User: The target is the archaeal large ribosomal subunit protein eL33: MEGTIMNYRRGLGTQRTNQYIVQVEGVKEKSKADSLSGRKVVWKTTSGKEIVGKISKAHGNSGAVLARFNQGLPGQAVGTKVAISD
The starting antibody Fv is: VH: QVQLVQSGAEVKKPGASVKVSCKASGYTFDDYIMNWVRQATGQGLEWMGGMDVDEGDTGYAQKFQGRVTMTTNTAISTAYMELSSLRSEDTAVYYCVREDMFVYGGKLYYIMEPWGQGTLVTVSS VL: QSVLTQPPSASGTPGQRVTISCSGSSSLIAGGYVSWYQQLPGTAPKLLIYSDNQRPSGVPDRFSGSKSGTSASLAIGGLQSEDEADYYCAAIGSGPNAITVFGGGTRLTVL

Predicted complex (target, then binder):
Amino acid sequence: MEGTIMNYRRGLGTQRTNQYIVQVEGVKEKSKADSLSGRKVVWKTTSGKEIVGKISKAHGNSGAVLARFNQGLPGQAVGTKVAISD
Amino acid sequence: QVQLVQSGAEVKKPGASVKVSCKASGYTFDDYIMNWVRQATGQGLEWMGGMDVDEGDTGYAQKFQGRVTMTTNTAISTAYMELSSLRSEDTAVYYCVREDMFVYGGKLYYIMEPWGQGTLVTVSS
Amino acid sequence: QSVLTQPPSASGTPGQRVTISCSGSSSLIAGGYVSWYQQLPGTAPKLLIYSDNQRPSGVPDRFSGSKSGTSASLAIGGLQSEDEADYYCAAIGSGPNAITVFGGGTRLTVL
């Protein structure tokens, strides 16, 4: 299943964060979004490098999730797809 | 209803500290960022800093770095802003304001509401 | 360092349409999220417009927001005497280290 990186979770000025708001394809409800907690997420560069993370929890009531990656994603990651393990 | 209620007005001498409280009700306190914004008499709004209540992370405007501390007590849904080494130019109304960045209809939105009623801090000798 | 610039004052007569401008960098305005606040004398700011052009519940549709490039605008149609207030734009850019920036405010007088 796929998601779209919508934005960073707000970094409060000088603070770095590895958390992102991800819209999951086909998920429209908080309960279904919460069921995805703990699933692996993978972001790939155009060169094929992978940055791995996990879904933390639902974000809001419309099916978005928070995902925490093992390291920060490049700036061009916003608006791109991620793969979510089943 | 979503509401932020702040502590009462304070009068302080230069060099003292002040701690303003902001009690939240009507929403899940841990789901949002809490910001502090001040307004000196006859002047504009100035962002001081914010706190991700869930993660405990803070970010302060450079002007206040080293003098401001933002904390919470989540058991009572209350945020605090403490400003130390007060000067006369710190005389202002201090506001707390809730922030969210949320997704609706596949789009991302940013919102800052509600605002607390404000707390006047007067610094005079 | 980031700055939002507003005219210090604006005026209009009841029933007219007034616009208030807010200028900033392209990364802050075009690349970010713009909001507008009304502040009546002696009160806390009240949200009028969020995310460039969205009205929260309870804000009349005669208030509208827009942006283009380095400029954002608040429009107030059908001006009423109770619209006399200070108006602030604010913006937050994208990116992990973005902070909220406020404009200097515009005092609107209803003649």
Where do they meet?

Expert: The site centers on the target's loop from R9 to T17, alongside strand residues such as I21, K57 and R68. It offers several positive charges and some nonpolar surface. Every complex here is a model, and every binding outcome is predicted rather than measured. Numbering is sequential along each chain. Binder residues are marked heavy-chain or light-chain; unmarked residues are the target's.

User: The first trial is heavy-chain N35E, where a CDR-H1 asparagine grazes R10. What happens?

Expert: The calculation sees little difference, so the starting design stays. The glutamate forms a salt bridge with R10, but heavy-chain E99 already pairs with that arginine, so another acid may add little.

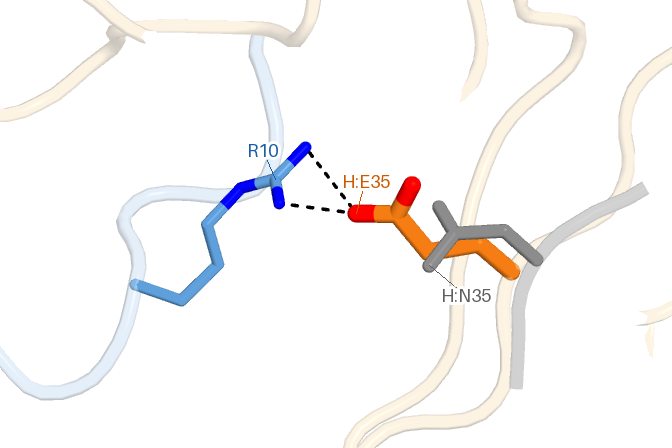
Heavy-chain N35E beside R10, with the old side chain gray, the new one orange and target residues blue. In every panel, a dashed line is a polar contact in that particular model; the discussion ignores those that don't recur across predictions.

User: What about heavy-chain E55F and M101E with light-chain A98G? The glutamate bonds to Q19 and R68, the methionine contacts N7, I21 and H59, and the alanine skims the loop.

Expert: This set is disfavored by the calculation, and no reliable pose emerges. Removing a salt bridge or placing a charge against nonpolar I21 could each be responsible.

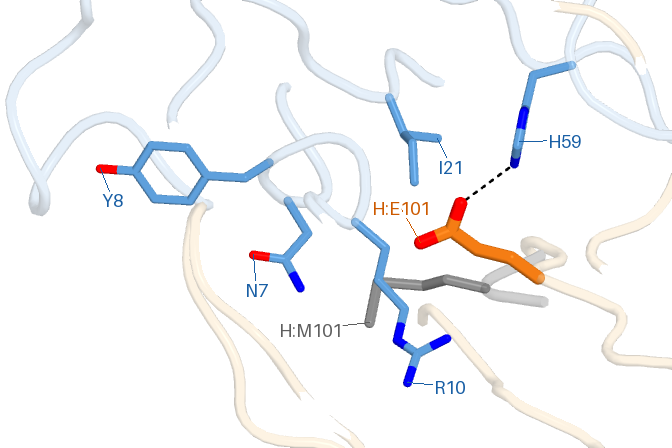
Heavy-chain M101E with N7, Y8, R10, I21 and H59.

User: Heavy-chain D57, in CDR-H2, only brushes L12 and Q15. How does D57W fare?

Expert: The calculation favors it, and it becomes the best design so far. The tryptophan packs against R9, R16 and Q19. Its broad ring probably suits the flat charged groups and long stems of the arginines, covering surface that aspartate cannot reach.

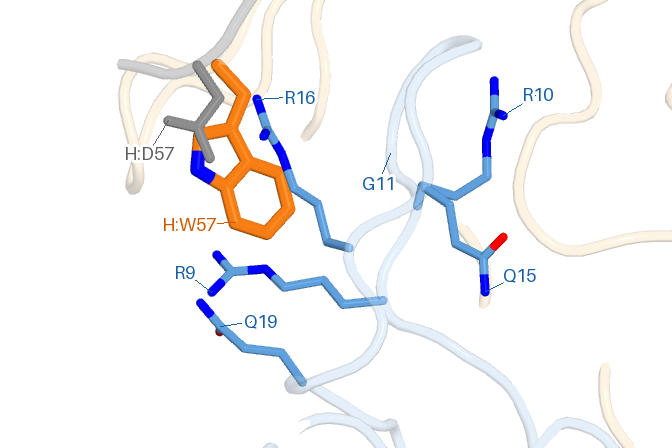
Heavy-chain D57W with R9, R10, G11, Q15, R16 and Q19.

User: Next come heavy-chain D52Y and Y110V with light-chain I99F. The aspartate pairs with R9, while the other two lightly touch the loop.

Expert: They are disfavored together. The new tyrosine lies against R9, R10 and L12 and bonds to R10's backbone, the phenylalanine meets G13, and the valine has no lasting contact. That packing may not repay the lost salt bridge and heavy-chain I33's lost hold on the loop.

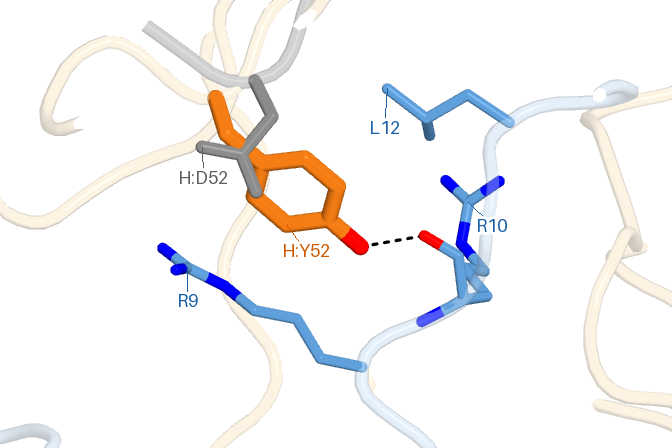
Heavy-chain D52Y with R9, R10 and L12.

User: And heavy-chain M112E, at a CDR-H3 position with no steady target contact?

Expert: The calculation disfavors it. The glutamate makes no steady contact either, but heavy-chain M101 loses N7, R10 and H59. The methionine at 112 may support the shape of CDR-H3 from behind.

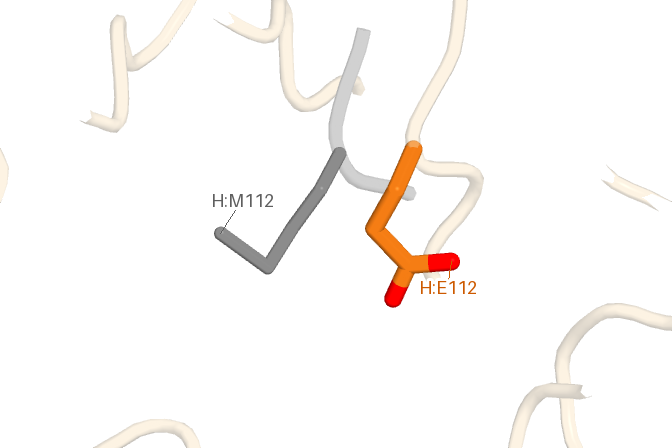
Heavy-chain M112E, with no target residue close enough to draw.

User: Suppose heavy-chain E55Q joins light-chain I99Y and T100D. The glutamate forms salt bridges with R9 and R68; the light-chain pair just grazes the loop.

Expert: That combination is disfavored. The glutamine hydrogen-bonds to Q19 and R68, the aspartate pairs with R10, and the tyrosine only brushes it. Heavy-chain M101 also loses packing. A new salt bridge at R10 may be poor compensation for those given up, though no mutation is isolated.

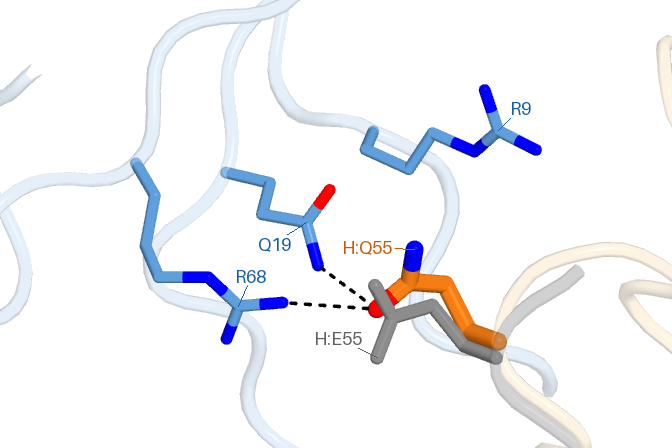
Heavy-chain E55Q with R9, Q19 and R68.

User: Heavy-chain D54, in CDR-H2, pairs with both R9 and K57. What does D54T do?

Expert: The change is disfavored by the calculation. Threonine hydrogen-bonds to R9 but forms no salt bridge. Between these positive side chains, a negative charge probably serves better than a hydroxyl.

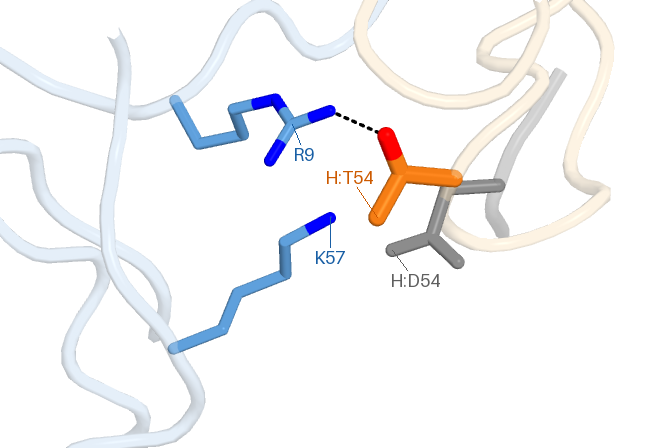
Heavy-chain D54T with R9 and K57.

User: How about heavy-chain Y104L, where a CDR-H3 tyrosine skims S62?

Expert: It is neither favored nor disfavored, and the best design so far stands. Leucine skims S62 too, suggesting that this edge position asks little of its side chain.

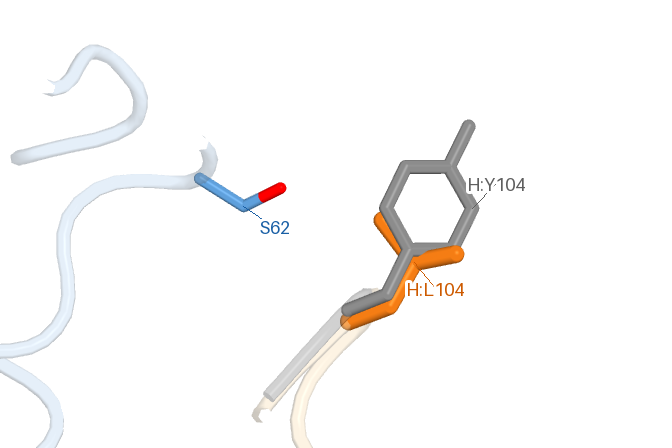
Heavy-chain Y104L beside S62.

User: Now take heavy-chain D31W, D54E and G106N. The first aspartate pairs with K30 and K57, the second with R9 and K57, and the glycine brushes M6.

Expert: The calculation disfavors the trio. The glutamate keeps its salt bridges and the asparagine gains a hydrogen bond to Q23, while the tryptophan merely rests on K30. Losing the lysine pairings at heavy-chain 31 is one plausible cost.

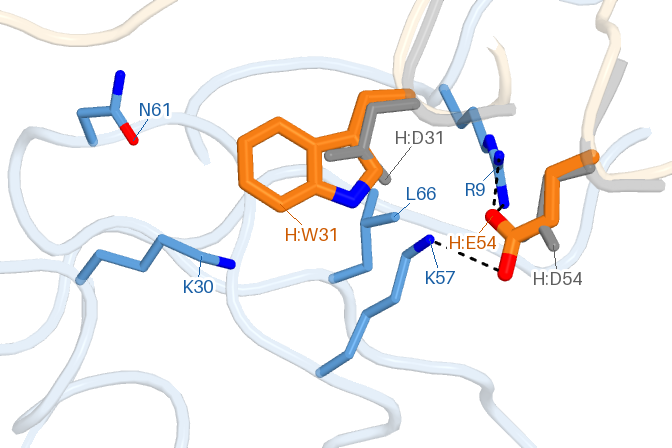
Heavy-chain D54E and D31W with R9, K30, K57, N61 and L66.

User: What of heavy-chain G50M, M101Q and K107Y? The glycine lightly touches L12 and the lysine M6, while the methionine contacts N7, R10, I21 and H59.

Expert: They are strongly disfavored, leaving no trustworthy pose. Added bulk at heavy-chain 50 might crowd the target's loop, and glutamine may be too polar for I21.

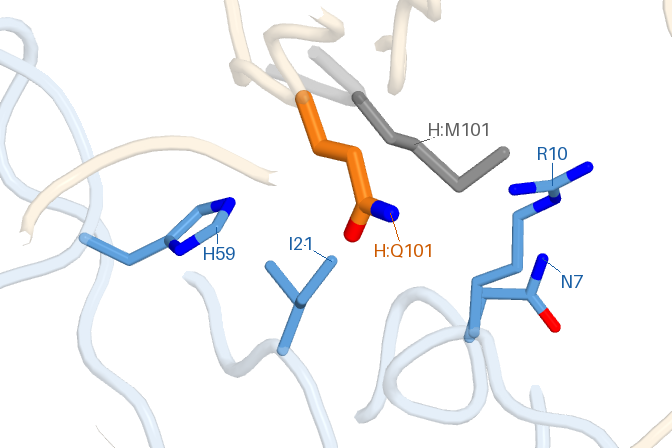
Heavy-chain M101Q with N7, R10, I21 and H59.

User: Another trial has heavy-chain G50A and F102M with light-chain P96R. The glycine grazes L12, the phenylalanine grazes H59, and the proline sits against Y8 and Q15.

Expert: This one is disfavored. The alanine still grazes L12, and the methionine has no stable contact. The arginine keeps Y8 and bonds to the backbones of G11 and T17, but heavy-chain W57 slips off R9 and R16, which may outweigh those gains.

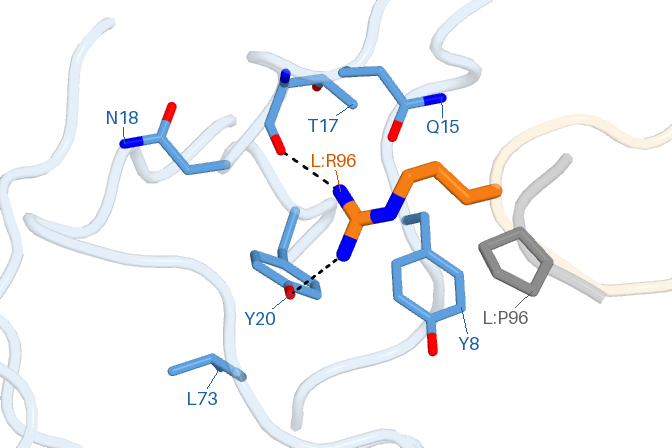
Light-chain P96R with Y8, Q15, T17, N18, Y20 and L73.

User: And heavy-chain G50R, G59I and E99D? Both glycines just touch L12, and the glutamate pairs with R10.

Expert: The calculation disfavors them heavily and finds no dependable pose. Large side chains may take the space the loop needs, the arginine adds positive charge to an already positive site, and the shorter acid may struggle to reach R10.

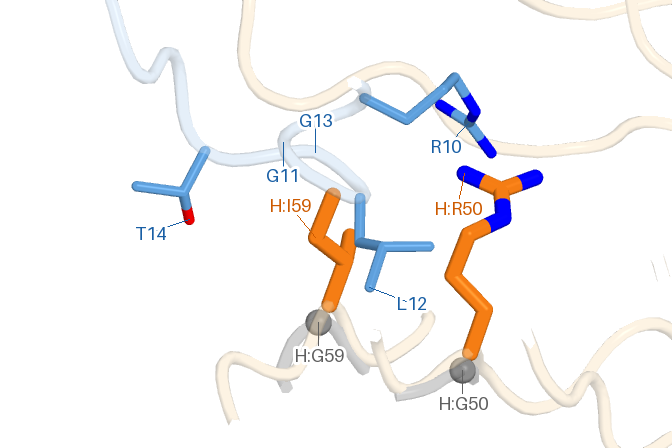
Heavy-chain G50R and G59I, laid onto the earlier design's pose, with R10, G11, L12, G13 and T14.

User: What does heavy-chain D31L do alone, replacing the CDR-H1 partner of K30 and K57?

Expert: It is disfavored. Leucine only brushes K30, so the likely cost is giving up the salt bridges for almost no packing.

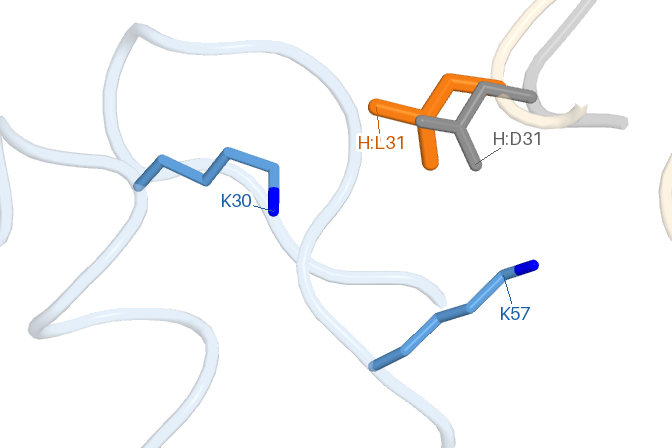
Heavy-chain D31L with K30 and K57.

User: Consider heavy-chain G50L, G59S and V103T. The glycines border L12, and the valine nestles against M6, Q23 and A64.

Expert: These are disfavored by a wide margin, with no convincing pose. Crowding near L12 is again a candidate, as is threonine's hydroxyl on a largely nonpolar patch.

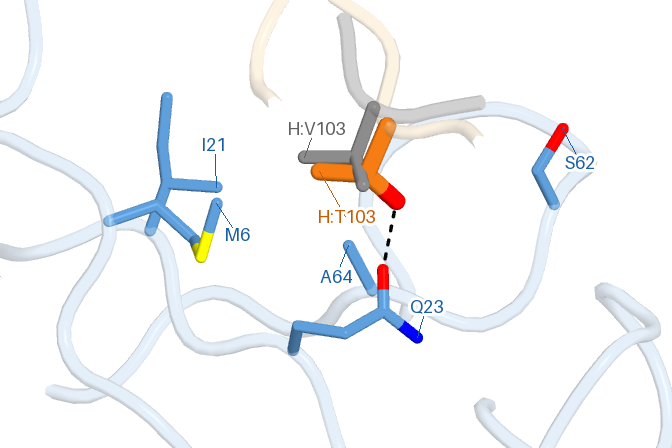
Heavy-chain V103T with M6, I21, Q23, S62 and A64.

User: How do heavy-chain D31S and M101Y fare with light-chain I99Q? The aspartate pairs with K30 and K57, the methionine contacts N7, R10, I21 and H59, and the isoleucine skims L12 and G13.

Expert: The calculation favors them, and all three join the best design so far. The tyrosine packs against I21, H59 and L66, keeping the backbone hydrogen bond to H59 and adding another. The glutamine packs on L12 and G13 and bonds to L12's backbone. Nearby, heavy-chain D100 and Y110 gain hydrogen bonds to H59 and N7. The serine only grazes H59, so these gains may outweigh its lost salt bridges, but the credit cannot be divided.

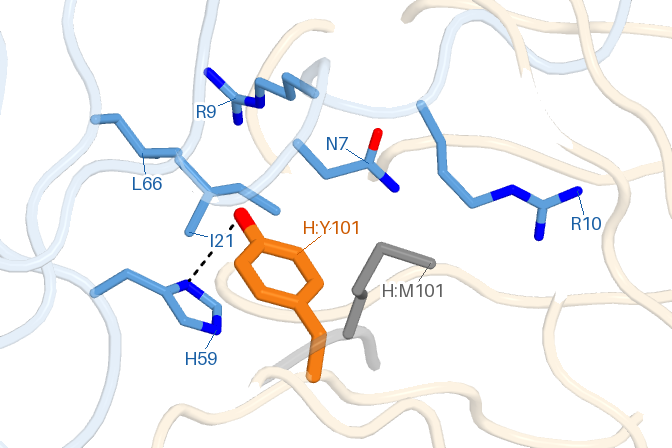
Heavy-chain M101Y with N7, R9, R10, I21, H59 and L66.

User: What about heavy-chain W57Y and G59L with light-chain I92D? The tryptophan covers R9, G11, R16 and Q19, the glycine brushes L12, and the isoleucine leans on R10.

Expert: They are strongly disfavored, and the pose becomes uncertain. A smaller ring, crowding near L12 and lost nonpolar packing on R10 could all contribute.

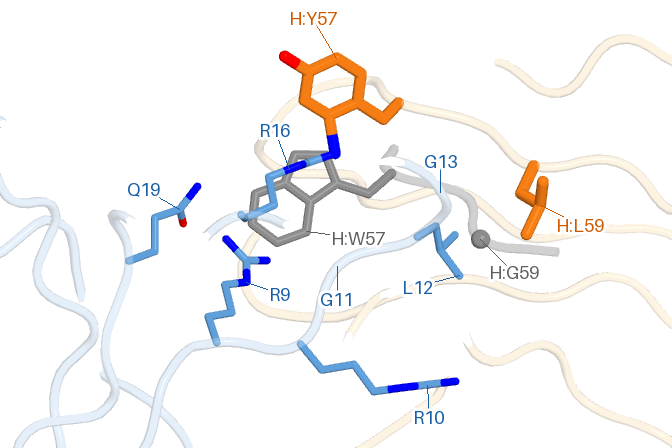
Heavy-chain W57Y and G59L with R9, R10, G11, L12, G13, R16 and Q19.

User: Heavy-chain W57D and Y101M with light-chain Q99I restore the starting residues. The tryptophan now covers R9, G11, R16 and Q19, the tyrosine holds I21, H59 and L66, and the glutamine contacts L12 and G13. What results?

Expert: The calculation disfavors this sharply. The aspartate and isoleucine hardly reach the target, and the methionine keeps only I21 and the backbone bond to H59. The three replaced residues appear to matter greatly as a group, and heavy-chain S31 does not make up for them.

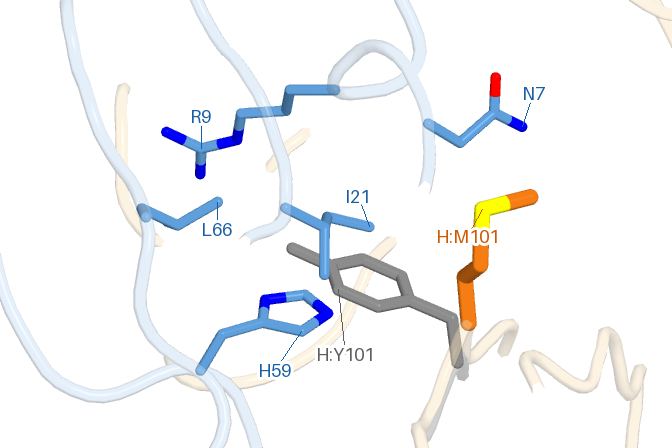
Heavy-chain Y101M with N7, R9, I21, H59 and L66.

User: And heavy-chain F29D and Y104S with light-chain P56H, where none of the old residues steadily touches the target?

Expert: The set is favored by the calculation and is carried forward. The aspartate just reaches K57, while the serine and histidine make no steady contact. Extra negative charge near the lysine might help, but the contacts do not really explain the gain.

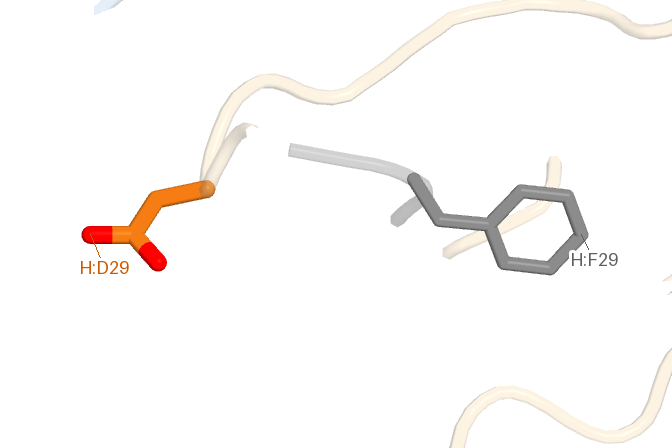
Heavy-chain F29D, with the old binder laid onto the new pose and no target residue close enough to draw.

User: Which design comes out best overall?

Expert: That one, which is strongly favored over the start and has a confidently predicted interface. It carries heavy-chain F29D, D31S, D57W, M101Y and Y104S, plus light-chain P56H and I99Q.
Its sequence is: VH: QVQLVQSGAEVKKPGASVKVSCKASGYTDDSYIMNWVRQATGQGLEWMGGMDVDEGWTGYAQKFQGRVTMTTNTAISTAYMELSSLRSEDTAVYYCVREDYFVSGGKLYYIMEPWGQGTLVTVSS VL: QSVLTQPPSASGTPGQRVTISCSGSSSLIAGGYVSWYQQLPGTAPKLLIYSDNQRHSGVPDRFSGSKSGTSASLAIGGLQSEDEADYYCAAIGSGPNAQTVFGGGTRLTVL

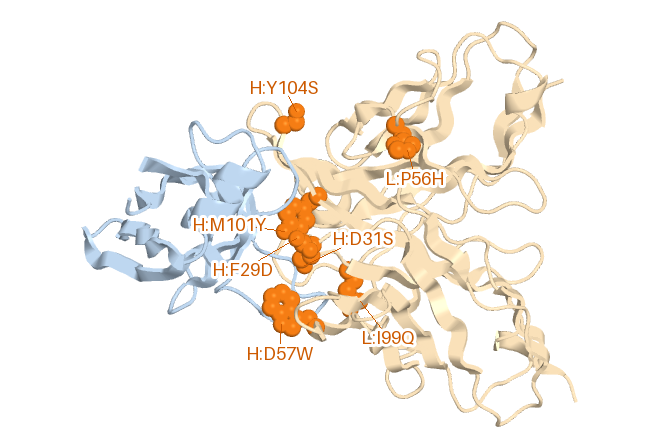
The whole final complex, with the target pale blue, the binder pale orange and side chains that differ from the start as orange spheres.

User: So what does this target want from a binder?

Expert: The predictions favor acids facing its positive charges: heavy-chain D52, D54 and E55 for R9, K57 and R68, heavy-chain E99 for R10, and heavy-chain D30 for K30. They favor a broad aromatic at heavy-chain 57 over R9 and R16, the only gain traced to a single mutation. In the best design, heavy-chain Y101 combines packing on I21 with hydrogen bonds to H59, and nonpolar heavy-chain V103 and L108 cover the patch around M6. Light-chain I92, N97 and Q99 hold the target's loop through packing and backbone bonds.

The predictions argue against neutralizing the acids at heavy-chain 52, 54 and 55, or putting glutamate or glutamine at heavy-chain 101. Glycine looks safest at heavy-chain 50 and 59. Most of these warnings rest on combined mutations, so they are tentative. Single mutations argue against threonine at heavy-chain 54, leucine at heavy-chain 31 and a negative charge at heavy-chain 112, even though that last position makes no steady contact with the target.